# Minibinder design against ribosomal protein uL18

The target is large ribosomal subunit protein uL18 from Bacteria candidate phyla.

Target sequence: MISKVVHRKNKRERRRFRIRGKVVGDSQKPRLSVFRSNRYIYGQVIDDTAGKTLVDVSALVKGTHKGVSKLAAAKKCGEELGKLTIKAGITKIGFDRGGYKYTGRVKGFADGVRSAGVKF

Starting binder: SEEDRRENREALEQVERRARELRSPEIRRRIVGEVRRVAENEPDQDVVGEALMQAHIRVQRALTREAAEAAAQ

Predicted complex (target, then binder):
Amino acid sequence: MISKVVHRKNKRERRRFRIRGKVVGDSQKPRLSVFRSNRYIYGQVIDDTAGKTLVDVSALVKGTHKGVSKLAAAKKCGEELGKLTIKAGITKIGFDRGGYKYTGRVKGFADGVRSAGVKF
Amino acid sequence: SEEDRRENREALEQVERRARELRSPEIRRRIVGEVRRVAENEPDQDVVGEALMQAHIRVQRALTREAAEAAAQ
């Protein structure tokens, strides 16, 4: 069995591989997937092995983005996803940036999720 | 703005990426085709960004239906 060649010693190259590769979530450590457009950011918690989305905040996206800055909306939306994730009994996730850099609204969203107690 | 167009281009890629997980090629083509037409023809990037979010949500709902159908078999 060939494990991944790349250990975590070369952070820049591993980040590029993860951007191209697929993070795979399971029931114990689901995948947190992020979607970002010019106006909106939200996320989903996905069990890839079951083919299920365990948590999402799609119904709350517009409300969390109304009347606030894009960064504040990202933080609030992340907080709501995190609360629902904890309520579903999920405390650990694998963060899938989907090729986004970990900065700005993506970071704000992730910080919001962490503030609810989700580890990653 | 140029930043808006870049962010929405990235969003379209994410809609397409998520849609490749669908079992139904017809549902995938319809959702992606419709939002791609909006992205190509609509100059107001706020309208495009809204359409992209709605398309991503539609893909998610279709995936949920496909998973429920598979579990029932």

All structures here, and every gain, loss or tie in binding, are computational estimates rather than measurements.

## 1. Q14H + E50D + T64D

Q14H + E50D + T64D tightens the predicted grip on the target. In helix 1, His14 lies against target Phe35 and hydrogen-bonds to Tyr100 and the Val34 backbone, whereas glutamine bonded to the Gly98 backbone. In helix 3, the shorter Asp50 moves a salt bridge from target Lys62 to Arg39. Asp64 replaces an unengaged threonine and bonds to both backbone and side chain of target Thr53. Any of these could contribute. The variant becomes the template, the best design so far, on which further edits are made.

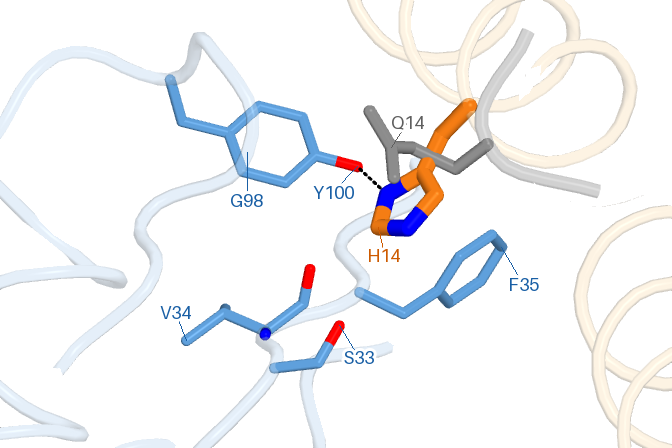
Q14H with the old side chain in gray, the new one in orange, and target Val34, Phe35, Gly98 and Tyr100 in blue. In every panel, a dashed line is a polar contact in that particular model; the text counts only contacts that most of the models share.

## 2. A11Q + A67H

A11Q + A67H is expected to weaken binding severely. Binder Ala11 sits against target Phe35 and Ser37, and Ala67 against target Gly51. The variant cannot be placed reliably, perhaps because one or both spots lack room for a larger side chain. The template stays.

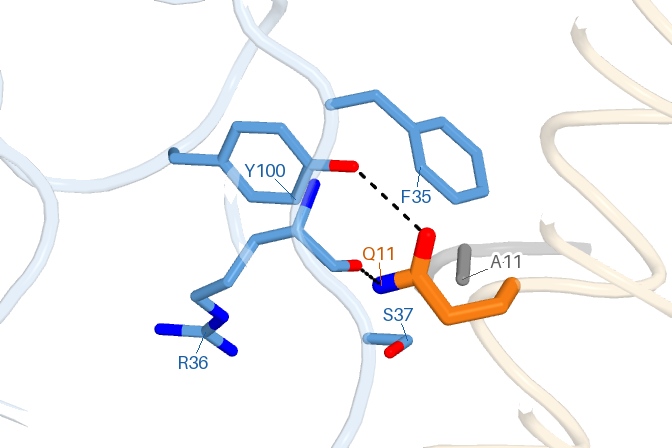
A11Q beside target Phe35, Arg36 and Ser37.

## 3. G49N + D64W

With G49N + D64W, modelled target engagement falls far below the template's, and the edits are dropped. No dependable binding arrangement emerges. Asn49 may crowd target Ser37, Asn38 and Tyr40, which glycine only grazes, while tryptophan lacks the carboxylate that binder Asp64 offers target Thr53.

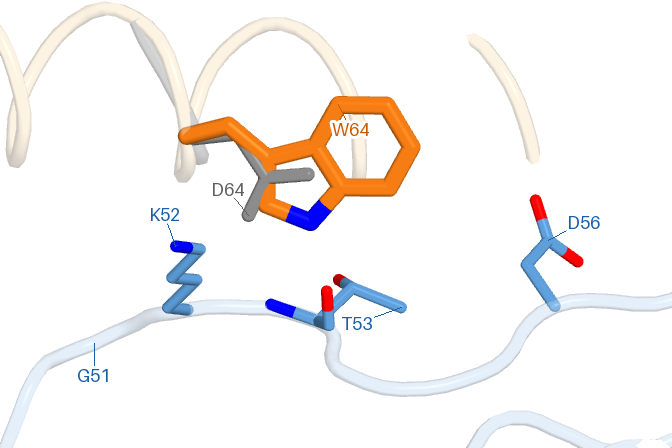
D64W near target Lys52 and Thr53, with the variant laid onto the earlier pose.

## 4. H56W + D64Q

For H56W + D64Q, we'd expect much weaker binding than the template's. Trp56 still contacts target Phe35 and Tyr42 but loses histidine's hydrogen bond to Tyr42. Gln64 holds the side chain of target Thr53 and releases its backbone. Either lost bond could matter, and neither edit is kept.

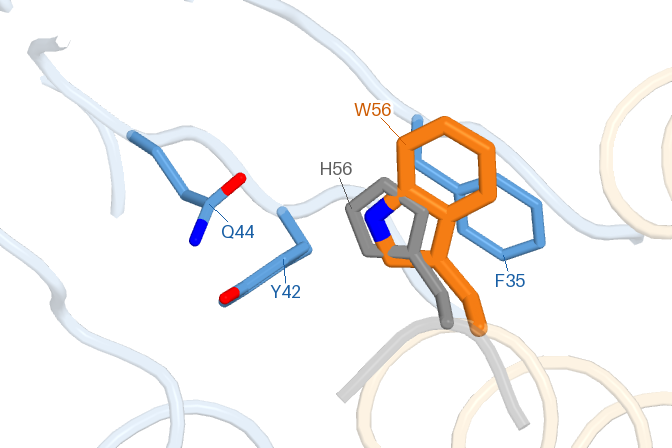
H56W beside target Phe35, Tyr42 and Gln44.

## 5. V15I + G49A

The computed grip of the V15I + G49A variant tightens. Ile15 meets target Phe35 as valine did, with a larger hydrophobic side chain. Ala49 rests against target Arg39 and Tyr40, on a loop that glycine hardly reached. Its methyl plausibly fills a small gap, and alanine also favors a helix. Both edits enter the template.

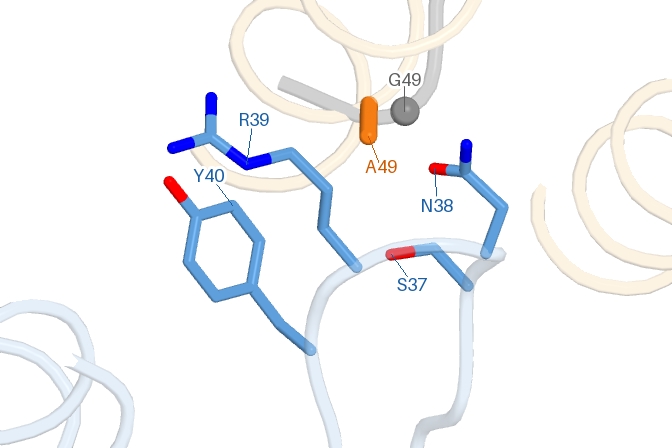
G49A beside the target loop from Ser37 to Tyr40.

## 6. E10W + A49H

E10W + A49H is expected to weaken binding greatly, so the template stands. The variant's position on the target is uncertain. Trp10 cannot reproduce glutamate's salt bridge with target Arg36, and histidine may be too large for the space that binder Ala49 fills.

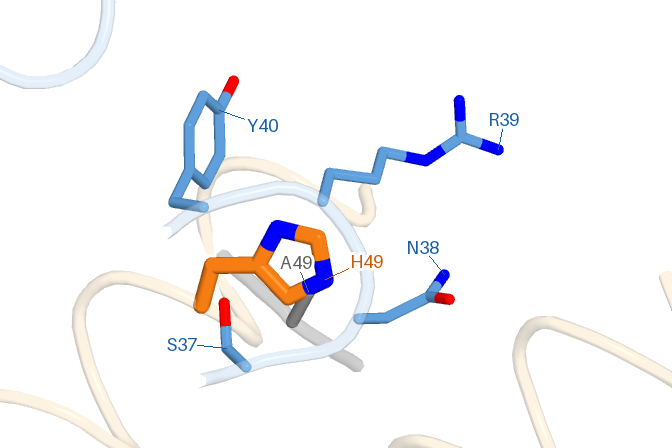
A49H near target Asn38, Arg39 and Tyr40.

## 7. E21W + D64M

Predicted engagement drops sharply with E21W + D64M, and both edits are discarded. There is no trustworthy model of the complex to inspect. Binder Glu21 only brushes target Arg31 in this template, so its contacts explain little. Met64 cannot make aspartate's hydrogen bonds to target Thr53, a plausible cost.

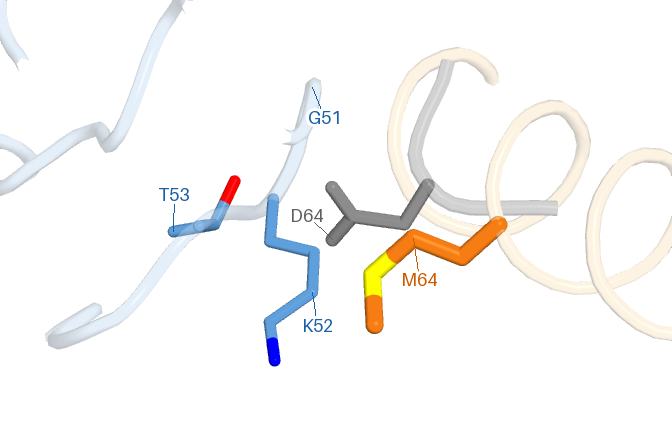
D64M near target Gly51, Lys52 and Thr53, with the variant superposed on the earlier pose.

## 8. H56N + D64Q

We'd expect H56N + D64Q to bind far more weakly than the template, which is retained. Asn56 keeps the bond to target Tyr42 and the contact with Phe35, but lacks histidine's packing against Tyr42 and Gln44. Gln64 again misses the target's Thr53 backbone. Preserving the Tyr42 bond is apparently not enough in this combination.

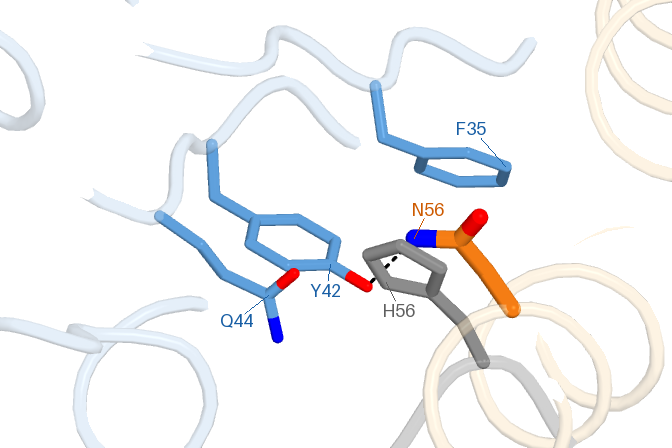
H56N with target Phe35, Tyr42 and Gln44.

## 9. H14Q + I15V + A49G

H14Q + I15V + A49G, which restores three starting residues, loosens the modelled grip. Gln14 lacks the bond to the target's Val34 backbone, Val15 scarcely reaches target Phe35, and Gly49 gives up the packing against target Arg39 and Tyr40. This supports the template's three residues as a group, and they stay.

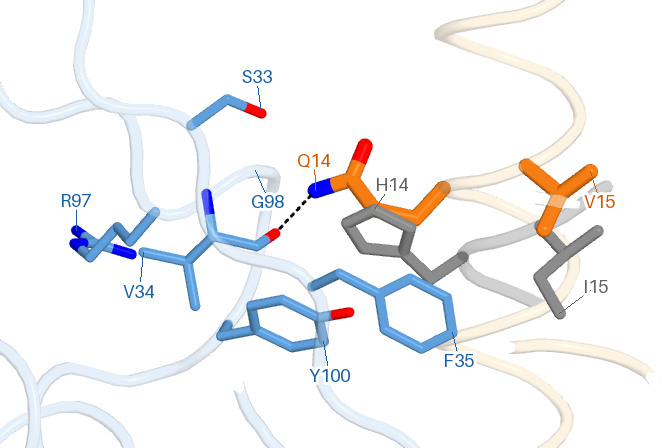
H14Q + I15V near target Val34, Phe35 and Tyr100.

## 10. D50T + Q60S

D50T + Q60S is expected to leave binding about as is. Thr50 loses the salt bridge to target Arg39 and the hydrogen bond to Tyr40. Ser60 trades glutamine's packing against target Gln44 and Thr53 for a hydrogen bond to Gln44. The changes may offset each other, or the lost contacts may be worth little. The template is unchanged.

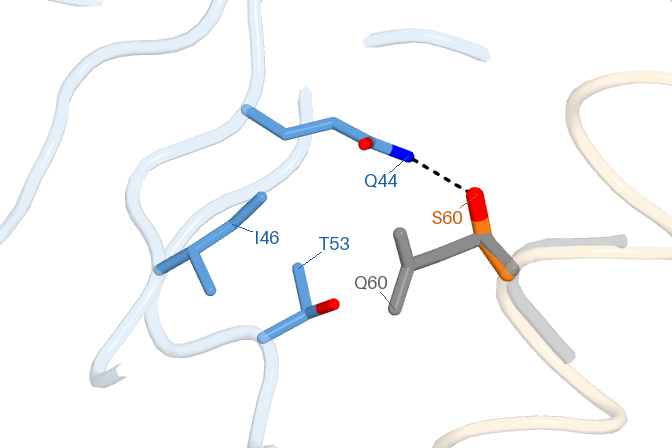
Q60S beside target Gln44, Ile46 and Thr53.

## 11. S1N + E13R

S1N + E13R improves computed engagement and becomes the template. Neither binder position touches the target steadily before or after, so the contacts do not explain the gain. Residue 1 is at the chain's tip and residue 13 is in helix 1, where reversing a charge might act indirectly.

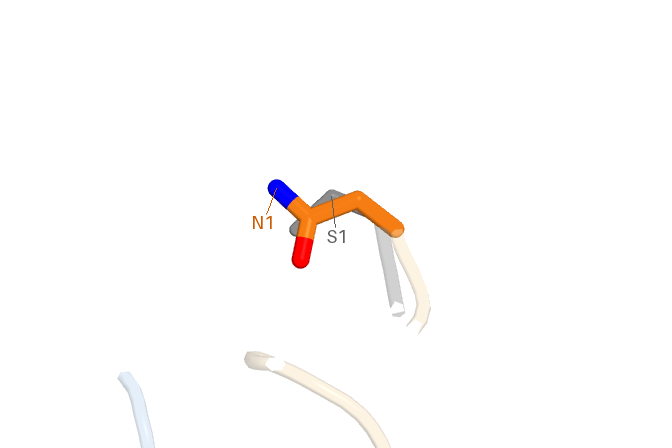
S1N, with no target residue near enough to draw.

## 12. H14M + A49F

For H14M + A49F, we'd expect binding well below the template's, and neither edit is adopted. The model finds no convincing placement. Met14 removes the ring that lies against target Phe35. Phe49 puts a bulky ring where a methyl meets target Arg39 and Tyr40, again suggesting crowding.

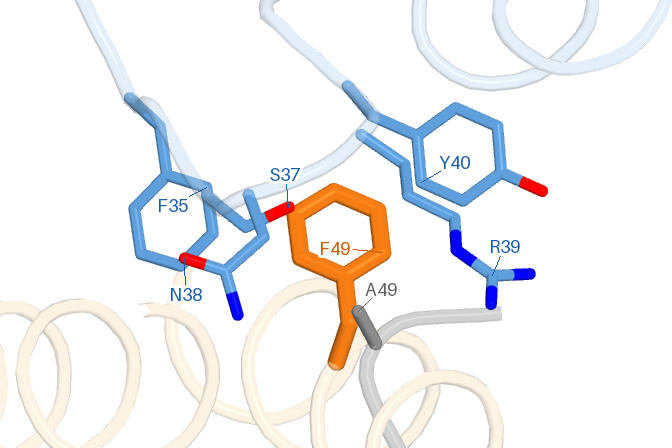
A49F near target Phe35, Arg39 and Tyr40.

## 13. E7S + R17N + Q60D

The predicted grip of E7S + R17N + Q60D loosens drastically. In helix 1, Ser7 still touches target Asn38 but forfeits the salt bridge to Arg105, while position 17 makes only glancing contact either way. Asp60 keeps a bond to target Gln44 but brings a negative charge near target Asp56, a hydrogen-bond partner of the old glutamine. Lost attraction and added repulsion may both contribute. The template stays.

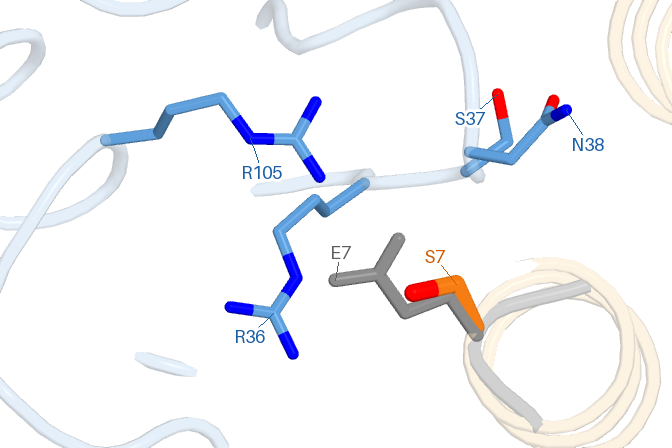
E7S beside target Asn38 and Arg105.

## 14. I15V + A49G + H56W

I15V + A49G + H56W is expected to weaken binding greatly and is set aside. Val15 still meets target Phe35, but Gly49 no longer presses on target Arg39 and Tyr40, and Trp56 loses the bond to target Tyr42 and the contact with Gln44. New salt bridges from binder Asp4 and Glu7 to target Lys70 apparently cannot compensate.

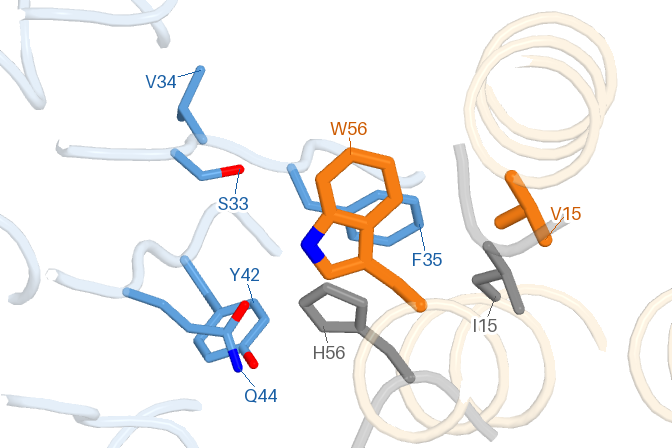
H56W + I15V near target Phe35, Tyr42 and Gln44.

## 15. D50I + Q60M

Modelled engagement is much reduced with D50I + Q60M, so the template stands. Ile50 gives up the polar links to target Arg39 and Tyr40. Met60 touches target Gln44 but loses the hydrogen bonds to it and to Asp56. Binder Asp64 also releases the side chain of target Thr53. Since step 10 tolerates losing Asp50, a nonpolar residue 60 is a reasonable suspect, though isoleucine may carry its own cost.

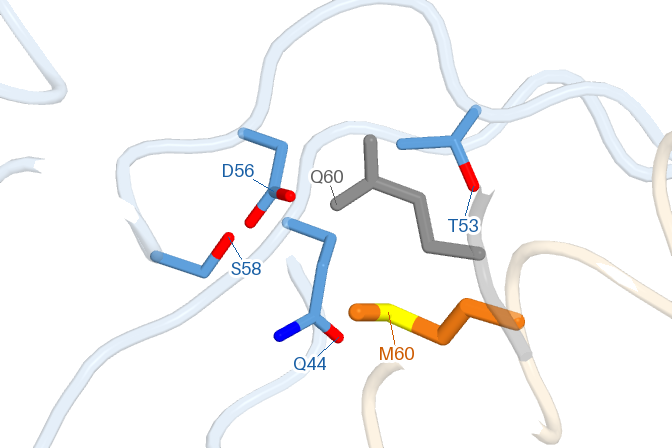
Q60M beside target Gln44, Thr53 and Asp56.

## 16. A49D + H56W

We'd expect A49D + H56W to bind more weakly than the template, and it is not kept. Asp49 stays against target Arg39 and Tyr40 and adds a hydrogen bond to Ser37, so a residue larger than alanine can fit. However, the binder shifts, and its Glu7 loses the salt bridge to target Arg105. Trp56 once more lacks the bond to target Tyr42.

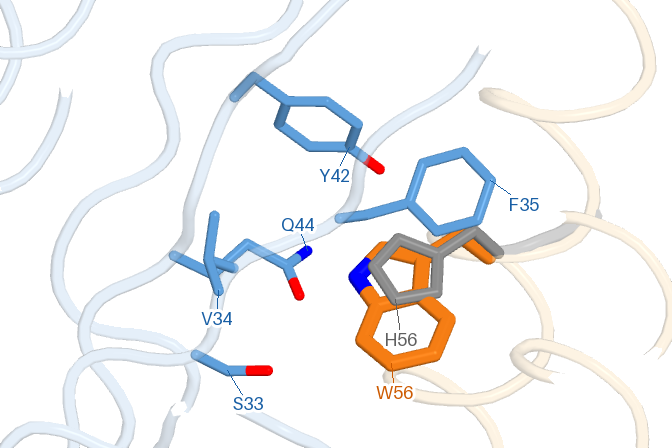
H56W near target Phe35 and Tyr42, with the old binder laid onto the new pose.

## 17. H56L + A67N

H56L + A67N loosens the computed grip severely. Leu56 contacts target Phe35 and Tyr42, but cannot hydrogen-bond to Tyr42 and no longer reaches Gln44. Asn67 gains a bond to the target's Gly51 backbone, which makes the loss of histidine the likelier cause. The template stays.

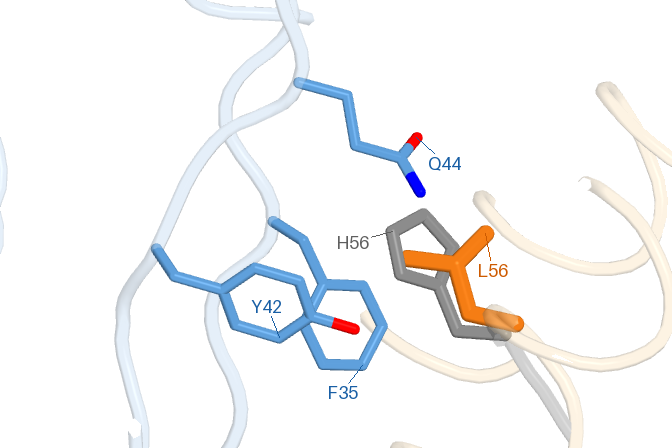
H56L beside target Phe35, Tyr42 and Gln44.

## Final design

The best design is the template from step 11, carrying S1N + E13R + Q14H + V15I + G49A + E50D + T64D. Its interface is modelled with confidence, and it is predicted to bind far better than the starting binder.

Final sequence: NEEDRRENREALRHIERRARELRSPEIRRRIVGEVRRVAENEPDQDVVADALMQAHIRVQRALDREAAEAAAQ

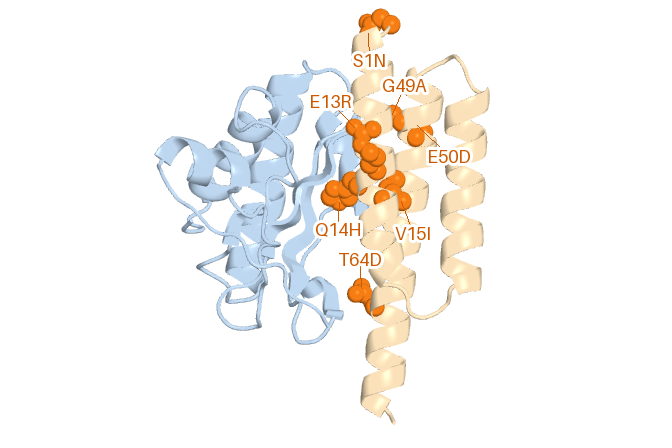
The final complex, with the target pale blue, the binder pale orange and the side chains that differ from the start as orange spheres.

## What this target wants

Every step combines edits, so preferences at single positions are inferences. The predictions favor covering target Phe35 and Tyr42 with a small Ala11, hydrophobic Ile15 and Met53, and histidines at binder positions 14 and 56. His56 offers both ring packing and a hydrogen bond, and every variant replacing it fares worse.

Along the target's Ser37 to Tyr40 loop, they favor alanine at binder position 49, with Asn8 and Asp46, both unedited, bonding to target Asn38. Acidic binder residues 7, 10 and 50 pair with target Arg105, Arg36 and Arg39 respectively, although Thr50 is tolerated alongside Ser60. Further along helix 3, they favor a neutral polar residue at 60 and an aspartate at 64 that holds both backbone and side chain of target Thr53.

The predictions argue against rings at binder position 49, enlarging Ala11 and Ala67, an acidic or nonpolar residue at 60, and giving up His56 or the carboxylates at 7, 10 and 64.